# Tuning an antibody Fv against a bacterial HIT domain protein

How does an antibody grip a surface that mixes charged side chains, small nonpolar groups and exposed backbone? This site on a bacterial HIT domain-containing protein poses that problem: covering nonpolar atoms is favorable, but polar groups stripped of water need new partners.

Target sequence: MCLFCDIVEGKIPSTKVFENDKVLAFKDINPATPVHVLIVPKKHFDDILDMASSEEGKEALGDVLDAVPEVVKATGIDEGFRIINNCREFGGQTVKHVHFHILGGVKLSEKMI

Starting Fv: VH: QVQLQESGPGLVKPSETLSLTCTVSGFSVSDYLLHWVRQAPGKGLEWLGVITAGVITEYNTPFTSRLTISVDTSKNQFSLKLSSVTAADTAVYYCARYRNLRLDHWGQGTLVTVSS VL: EIVLTQSPDFQSVTPKEKVTITCRASQSVMEALHWYQQKPDQSPKLLIKHASTLQSGIPSRFSGSGSGTDFTLTINSLEAEDAATYYCQQSNQPPLTFGQGTKLEIK

Predicted complex (target, then binder):
């Protein structure tokens, strides 16, 4: 039912970049930049507002934050990267499981759009 | 100052295992992706493989059955083992640091000759 | 696997002239294309990173351009010390691959 839950459970294959008991980071199959990784909490939250609505969700955001340095080390992008969260339809979210894009491996412009 | 230095035997017999160590200073092997590249005499550069800070390895396809790359964080070293060598494995072997998709620092290289 | 094809393989060049070396990728590598210089009996040295960004400490006569599949290294006003073999390398996807090299010699 949830694509990212299925990836977390191993039902759909992914190219893993980092994993612990709380989070999974894996490569985007349609990369926008030479490094394009998705970090997802293993617990399902629909979006960042859902995460923000409970203490469990706030703890999961902390687990995502802790994974960022590990993803940076695994991909070698310490010279700079962008983190993006798309929230709901108007924010461009297409999978209803909260996820954070890590974009790097190229010098990104300061323009957001 | 970032430095990488290859070490190991310069002569290896056919069918045996080639074993090299890269000792690094100026950074921790746990913080960067670390690569092996080789160059046969008079030839171009050939990528062998990489080890990540999380000890995930990836090897170039021709070497997947023979190559092992490993890391020793306590010694700030990483290593290459290539089994079942032939004369075609004679090359200068380089270790290199990967940062943001490029190899920004290279060791000086070590020649390994495969000969009876 | 992404194949990088350099042109020319070899060029005999006169000091102070402009030299152009090309690298063509078999599929897009975005800007994840880098240039290295290797002098005889030395390890490769990074010249240009991410297609067009000059590595610190490299003379400004070196420049790079391109994106996607077609890339160029340019030496404006060649100096004798630039006699070397030049390699392009892509890191858009594993395995990392190098071009076959372009050897420059001084006439």

All structures and binding effects described here are computed, not measured. Residues are numbered sequentially along each chain, rather than by an antibody convention. Each design makes one swap in the baseline, the best design so far.

## 1. Heavy-chain V55L

Heavy-chain Val55, in CDR-H2, has no lasting contact with the target. What happens to binding if we introduce V55L?

Predicted binding increases, and the swap joins the baseline. Leucine makes no consistent contact either, so the contacts do not explain the gain.

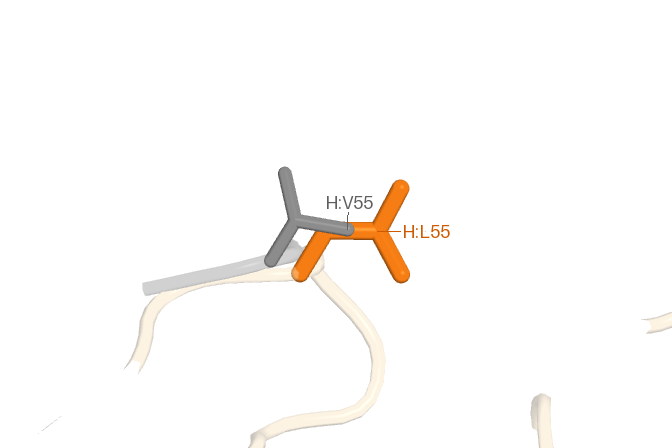
Heavy-chain V55L, with the old side chain gray and the new one orange; target residues, blue in close-ups, are too distant to appear here. Only one of the repeated predictions is pictured each time, with dashes for its possible hydrogen bonds; the text follows the consensus of the predictions, so the two can differ.

## 2. Heavy-chain L101F

Heavy-chain Leu101, in CDR-H3, rests against target Pro34 and Gly105. Could L101F boost affinity?

No, predicted binding falls sharply, and leucine stays. The complex cannot be modelled with confidence. Both residues are hydrophobic, so the rigid, larger ring may simply be a poor fit.

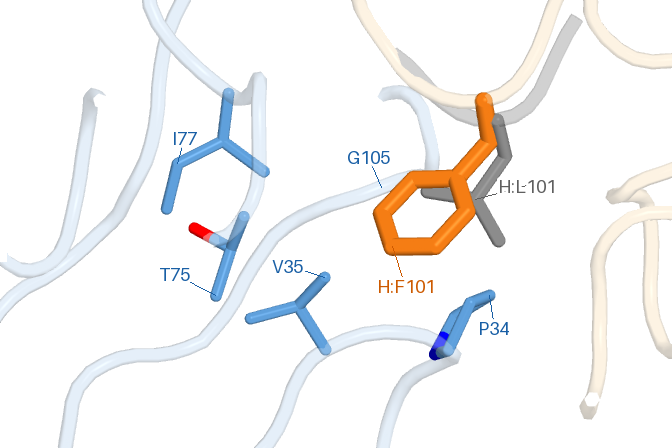
Heavy-chain L101F with target Pro34, Val35, Thr75, Ile77 and Gly105.

## 3. Light-chain N92Y

Light-chain Asn92, in CDR-L3, grazes target Pro34. Is N92Y deleterious to binding?

Yes, it is predicted to be strongly deleterious, and the baseline stands. No reliable binding arrangement emerges. A bulky aromatic ring may need more room than the target proline leaves.

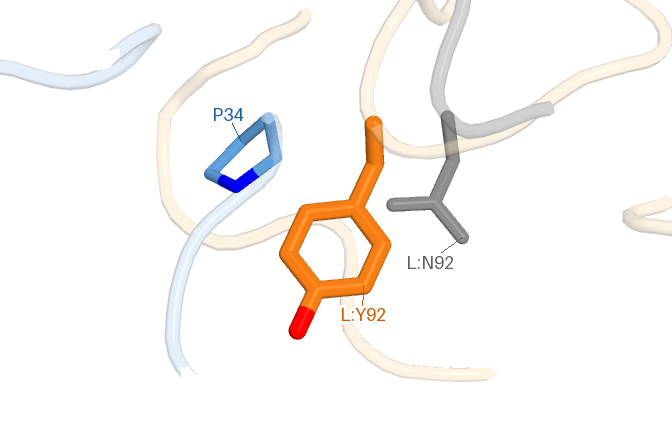
Light-chain N92Y with target Pro34.

## 4. Light-chain H50T

Light-chain His50, in CDR-L2, hydrogen-bonds to the backbone of target Gly105. How does H50T affect recognition of the target?

Predicted recognition suffers badly, so histidine remains. The antibody's placement becomes uncertain. Threonine can form hydrogen bonds, but is probably too short to reach the same partner.

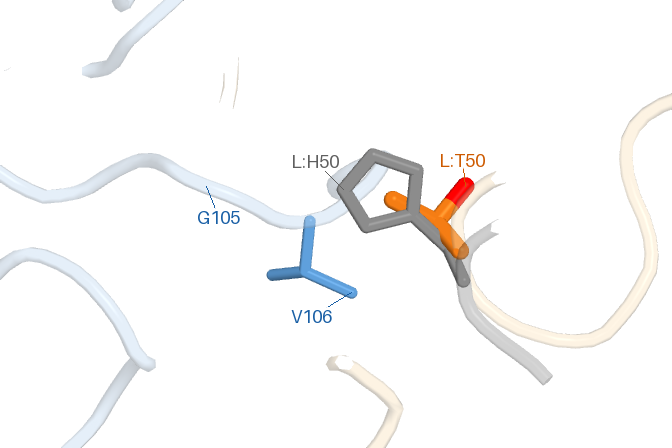
Light-chain H50T with target Gly105 and Val106.

## 5. Heavy-chain L33Q

Heavy-chain Leu33, in CDR-H1, lightly brushes target Lys73, Ala74, Thr75 and Gly76. After L33Q, does the antibody bind more or less tightly?

Apparently neither: predicted binding is about the same, and the baseline keeps leucine. Glutamine hydrogen-bonds to the backbone of target Ala74, which may only repay the cost of taking its amide out of water.

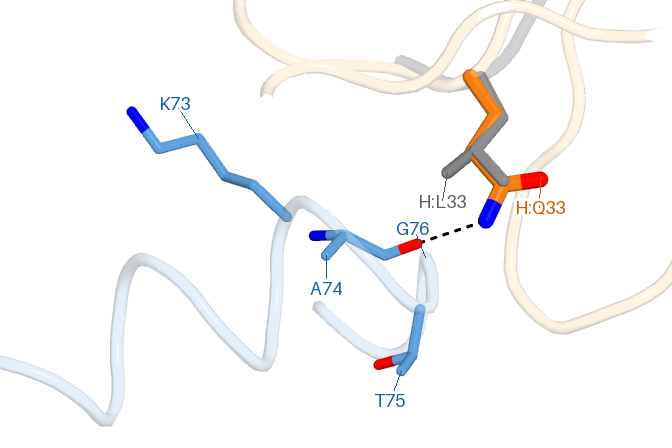
Heavy-chain L33Q with target Lys73, Ala74, Thr75 and Gly76.

## 6. Heavy-chain Y98F

Heavy-chain Tyr98, in CDR-H3, makes only glancing contact with target Thr75. Does Y98F help, hurt or make no difference?

It hurts predicted binding greatly, and tyrosine stays. There is no dependable model of the complex, and so faint a contact does not explain the loss. The missing hydroxyl might normally support the antibody's own loop shape.

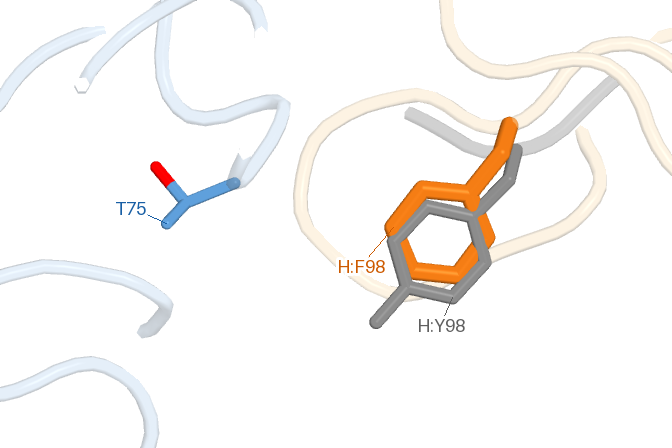
Heavy-chain Y98F with target Thr75.

## 7. Light-chain A32D

Light-chain Ala32, in CDR-L1, sits against target Pro34. What happens to binding with A32D?

Computed binding decreases steeply, and the swap is dropped. The antibody cannot be placed reliably. Aspartate probably forces extra bulk and a charge against the nonpolar proline ring, where a methyl group fits comfortably.

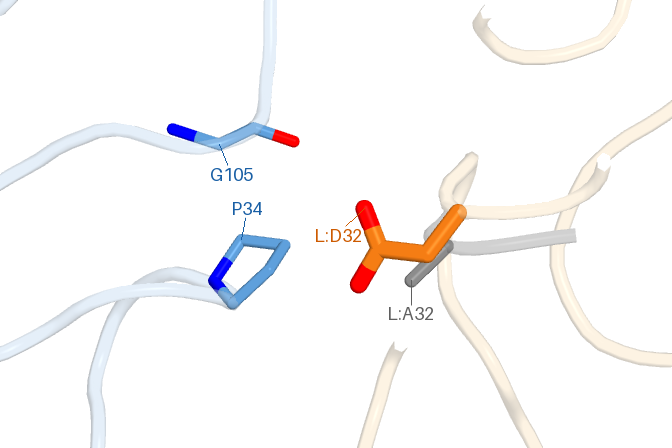
Light-chain A32D with target Pro34 and Gly105.

## 8. Light-chain N92L

Light-chain Asn92 still only skims target Pro34. Could N92L strengthen binding?

Yes, it is expected to, and this design becomes the baseline. The new leucine packs against target Pro34, while heavy-chain Leu101 trades that proline for target Val35. Leucine plausibly offers more nonpolar surface than asparagine without the long, rigid shape of tyrosine.

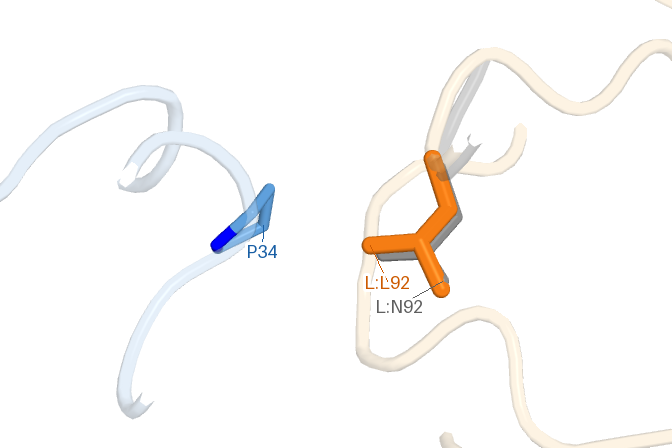
Light-chain N92L with target Pro34.

## 9. Light-chain Q55D

Light-chain Gln55, in CDR-L2, makes no persistent contact with the target. Is Q55D deleterious?

No, it is predicted to be advantageous and is carried forward. Aspartate also lacks a stable contact, and heavy-chain Leu101 loses its packing against target Val35. These contacts do not account for the improvement, which may be indirect.

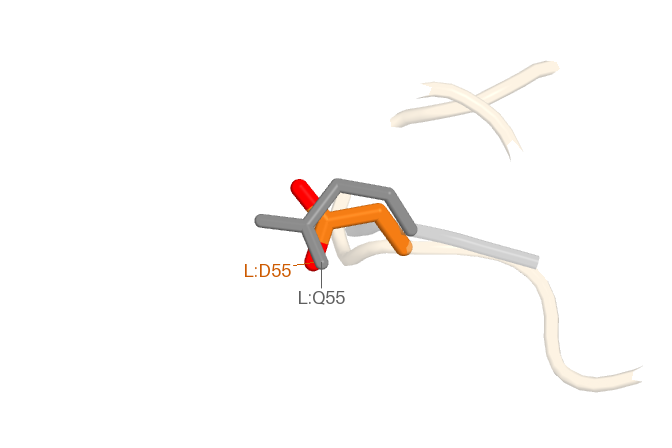
Light-chain Q55D, with no target residue near enough to draw.

## 10. Heavy-chain R99E

Heavy-chain Arg99, in CDR-H3, forms a salt bridge with target Asp78 and lies against target Glu79. What does R99E do to recognition?

Modelled recognition suffers severely, so arginine is retained. No trustworthy bound structure results. Reversing the charge likely replaces the salt bridge with repulsion from both acidic residues.

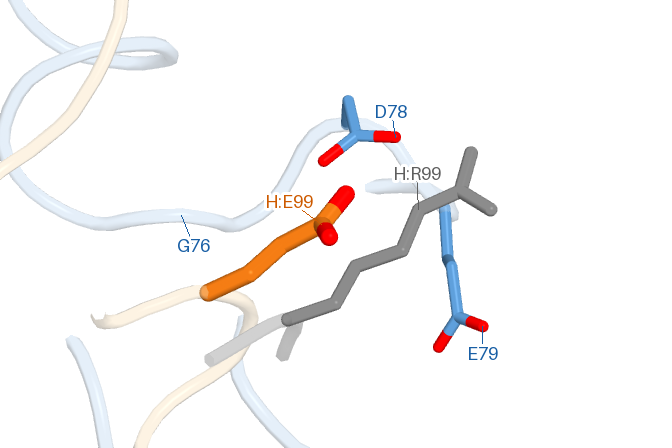
Heavy-chain R99E with target Gly76, Asp78 and Glu79.

## 11. Heavy-chain T52V

Heavy-chain Thr52, in CDR-H2, has no regular partner on the target. After T52V, is binding tighter or looser?

Tighter, the prediction suggests, and valine enters the baseline. It packs against target Lys73. Heavy-chain Leu55 now meets target Lys73 and Ala74, and heavy-chain Ile56 also meets that alanine. Replacing a hydroxyl with a methyl may let the loop settle onto the target helix, including the hydrocarbon stem of its lysine.

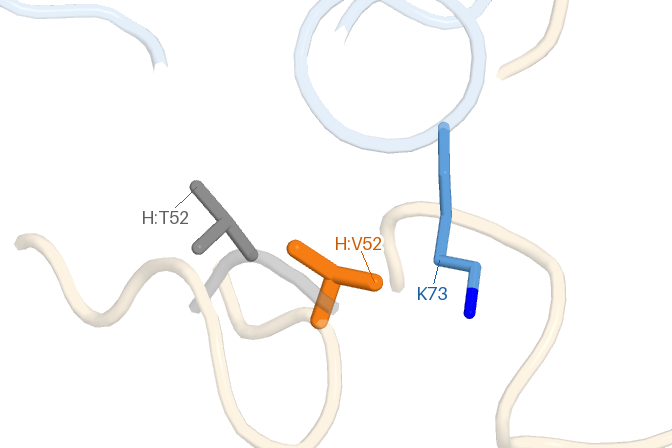
Heavy-chain T52V with target Lys73.

## 12. Heavy-chain L33V

In this baseline, heavy-chain Leu33 leans on target Thr75. Is L33V helpful, harmful or neutral?

It is very harmful to predicted binding, and leucine stays. Valine contacts target Lys73 instead. Heavy-chain Val52 and Leu55 lose that lysine, and the latter also loses target Ala74. Heavy-chain Ala53, Ile56 and Tyr98 gain target Phe18, Lys16 and Thr75, respectively. Being shorter and branched nearer the backbone, valine may shift the interface into a poorer arrangement.

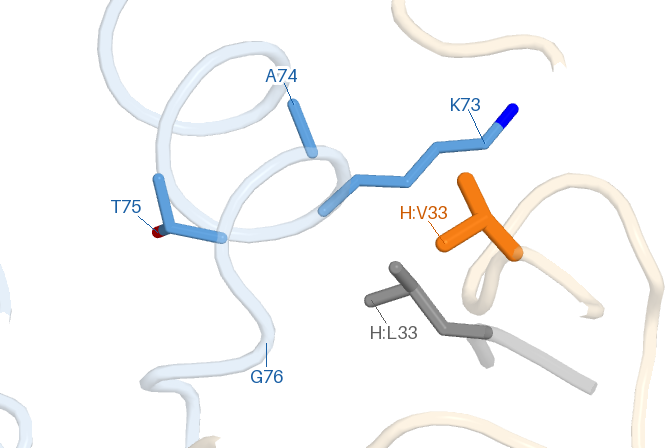
Heavy-chain L33V with target Lys73, Ala74, Thr75 and Gly76.

## 13. Heavy-chain N100H

Heavy-chain Asn100, in CDR-H3, shares a backbone-to-backbone hydrogen bond with target Gly76. What happens to binding if N100H is introduced?

Predicted binding decreases drastically, and the baseline is unchanged. The bound geometry is left in doubt. Histidine has the same backbone atoms, so its larger ring may crowd the site or distort the loop that presents them.

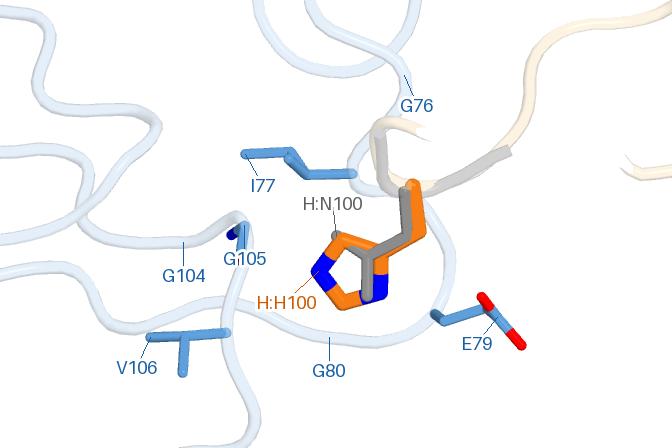
Heavy-chain N100H with target residues including Gly76, Ile77, Glu79 and Gly105.

## 14. Light-chain H50D

Light-chain His50 retains its hydrogen bond to the backbone of target Gly105. Could H50D raise affinity?

No, computed affinity is much lower, and histidine is kept. Aspartate scarcely reaches target Gly105, although heavy-chain Ser30 gains a backbone hydrogen bond with target Lys73. Like threonine, aspartate may be too short, and its carboxylate cannot donate a hydrogen bond.

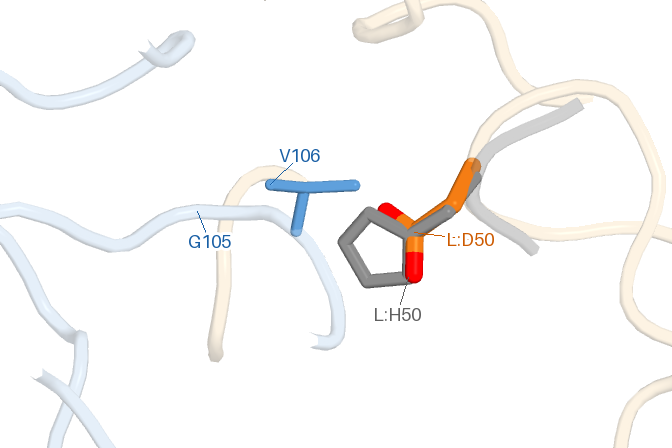
Light-chain H50D with target Gly105 and Val106.

## 15. Heavy-chain L33Q

Heavy-chain Leu33 rests on target Thr75, in a baseline that has changed since design 5. Is L33Q deleterious in this setting?

No, it is predicted to be roughly neutral, and leucine remains. Glutamine again hydrogen-bonds to the backbone of target Ala74, and heavy-chain Ser30 gains a backbone hydrogen bond with target Lys73. Since glutamine is tolerated and valine is not, reach and shape may matter more here than polarity.

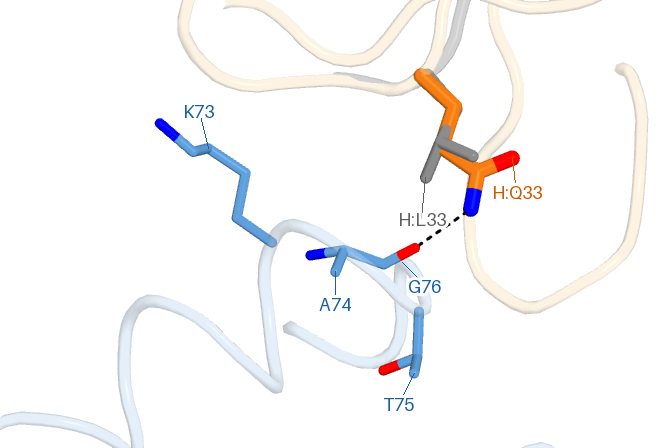
Heavy-chain L33Q with target Lys73, Ala74, Thr75 and Gly76.

## The best design and what this target wants

The highest-ranked design combines heavy-chain T52V+V55L with light-chain Q55D+N92L. It is predicted to bind far better than the start, with moderate confidence in the modelled interface.

Its sequence: VH: QVQLQESGPGLVKPSETLSLTCTVSGFSVSDYLLHWVRQAPGKGLEWLGVIVAGLITEYNTPFTSRLTISVDTSKNQFSLKLSSVTAADTAVYYCARYRNLRLDHWGQGTLVTVSS VL: EIVLTQSPDFQSVTPKEKVTITCRASQSVMEALHWYQQKPDQSPKLLIKHASTLDSGIPSRFSGSGSGTDFTLTINSLEAEDAATYYCQQSLQPPLTFGQGTKLEIK

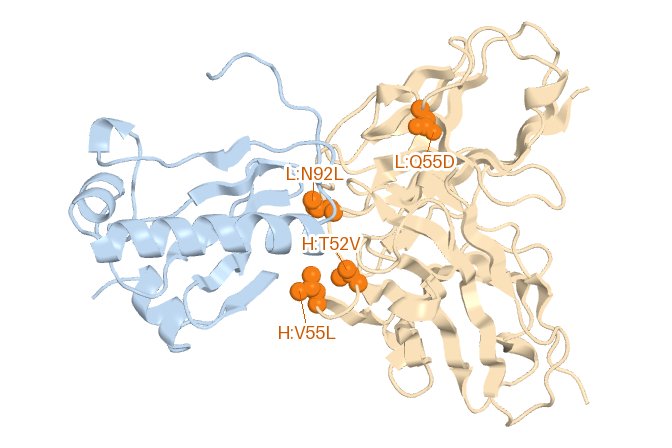
The whole final complex, with the target pale blue, the binder pale orange and side chains that differ from the start as orange spheres.

The predictions favor positive charge facing the target's acidic loop, where heavy-chain Arg99 pairs with target Asp78 and heavy-chain Arg102, never varied, with target Glu79. They also favor keeping heavy-chain Asn100 and light-chain His50, which hydrogen-bond to the target backbone at Gly76 and Gly105, respectively.

Around these anchors, they favor aliphatic side chains of matching size. Light-chain Ala32 and Leu92 cover target Pro34, and heavy-chain Leu101 meets target Val35 and Gly105 in the final model. Heavy-chain Val52, Leu55 and Ile56 together cover target Phe18, Lys73 and Ala74. Heavy-chain position 33 accepts leucine or glutamine. Heavy-chain Tyr98 and light-chain Asp55 are preferred for reasons the contacts leave open.

The predictions argue against aromatic rings at heavy-chain positions 100 and 101 or light-chain position 92, and against acids at heavy-chain position 99 or light-chain positions 32 and 50. They also discourage shortening heavy-chain Leu33 or light-chain His50, or removing the hydroxyl from heavy-chain Tyr98.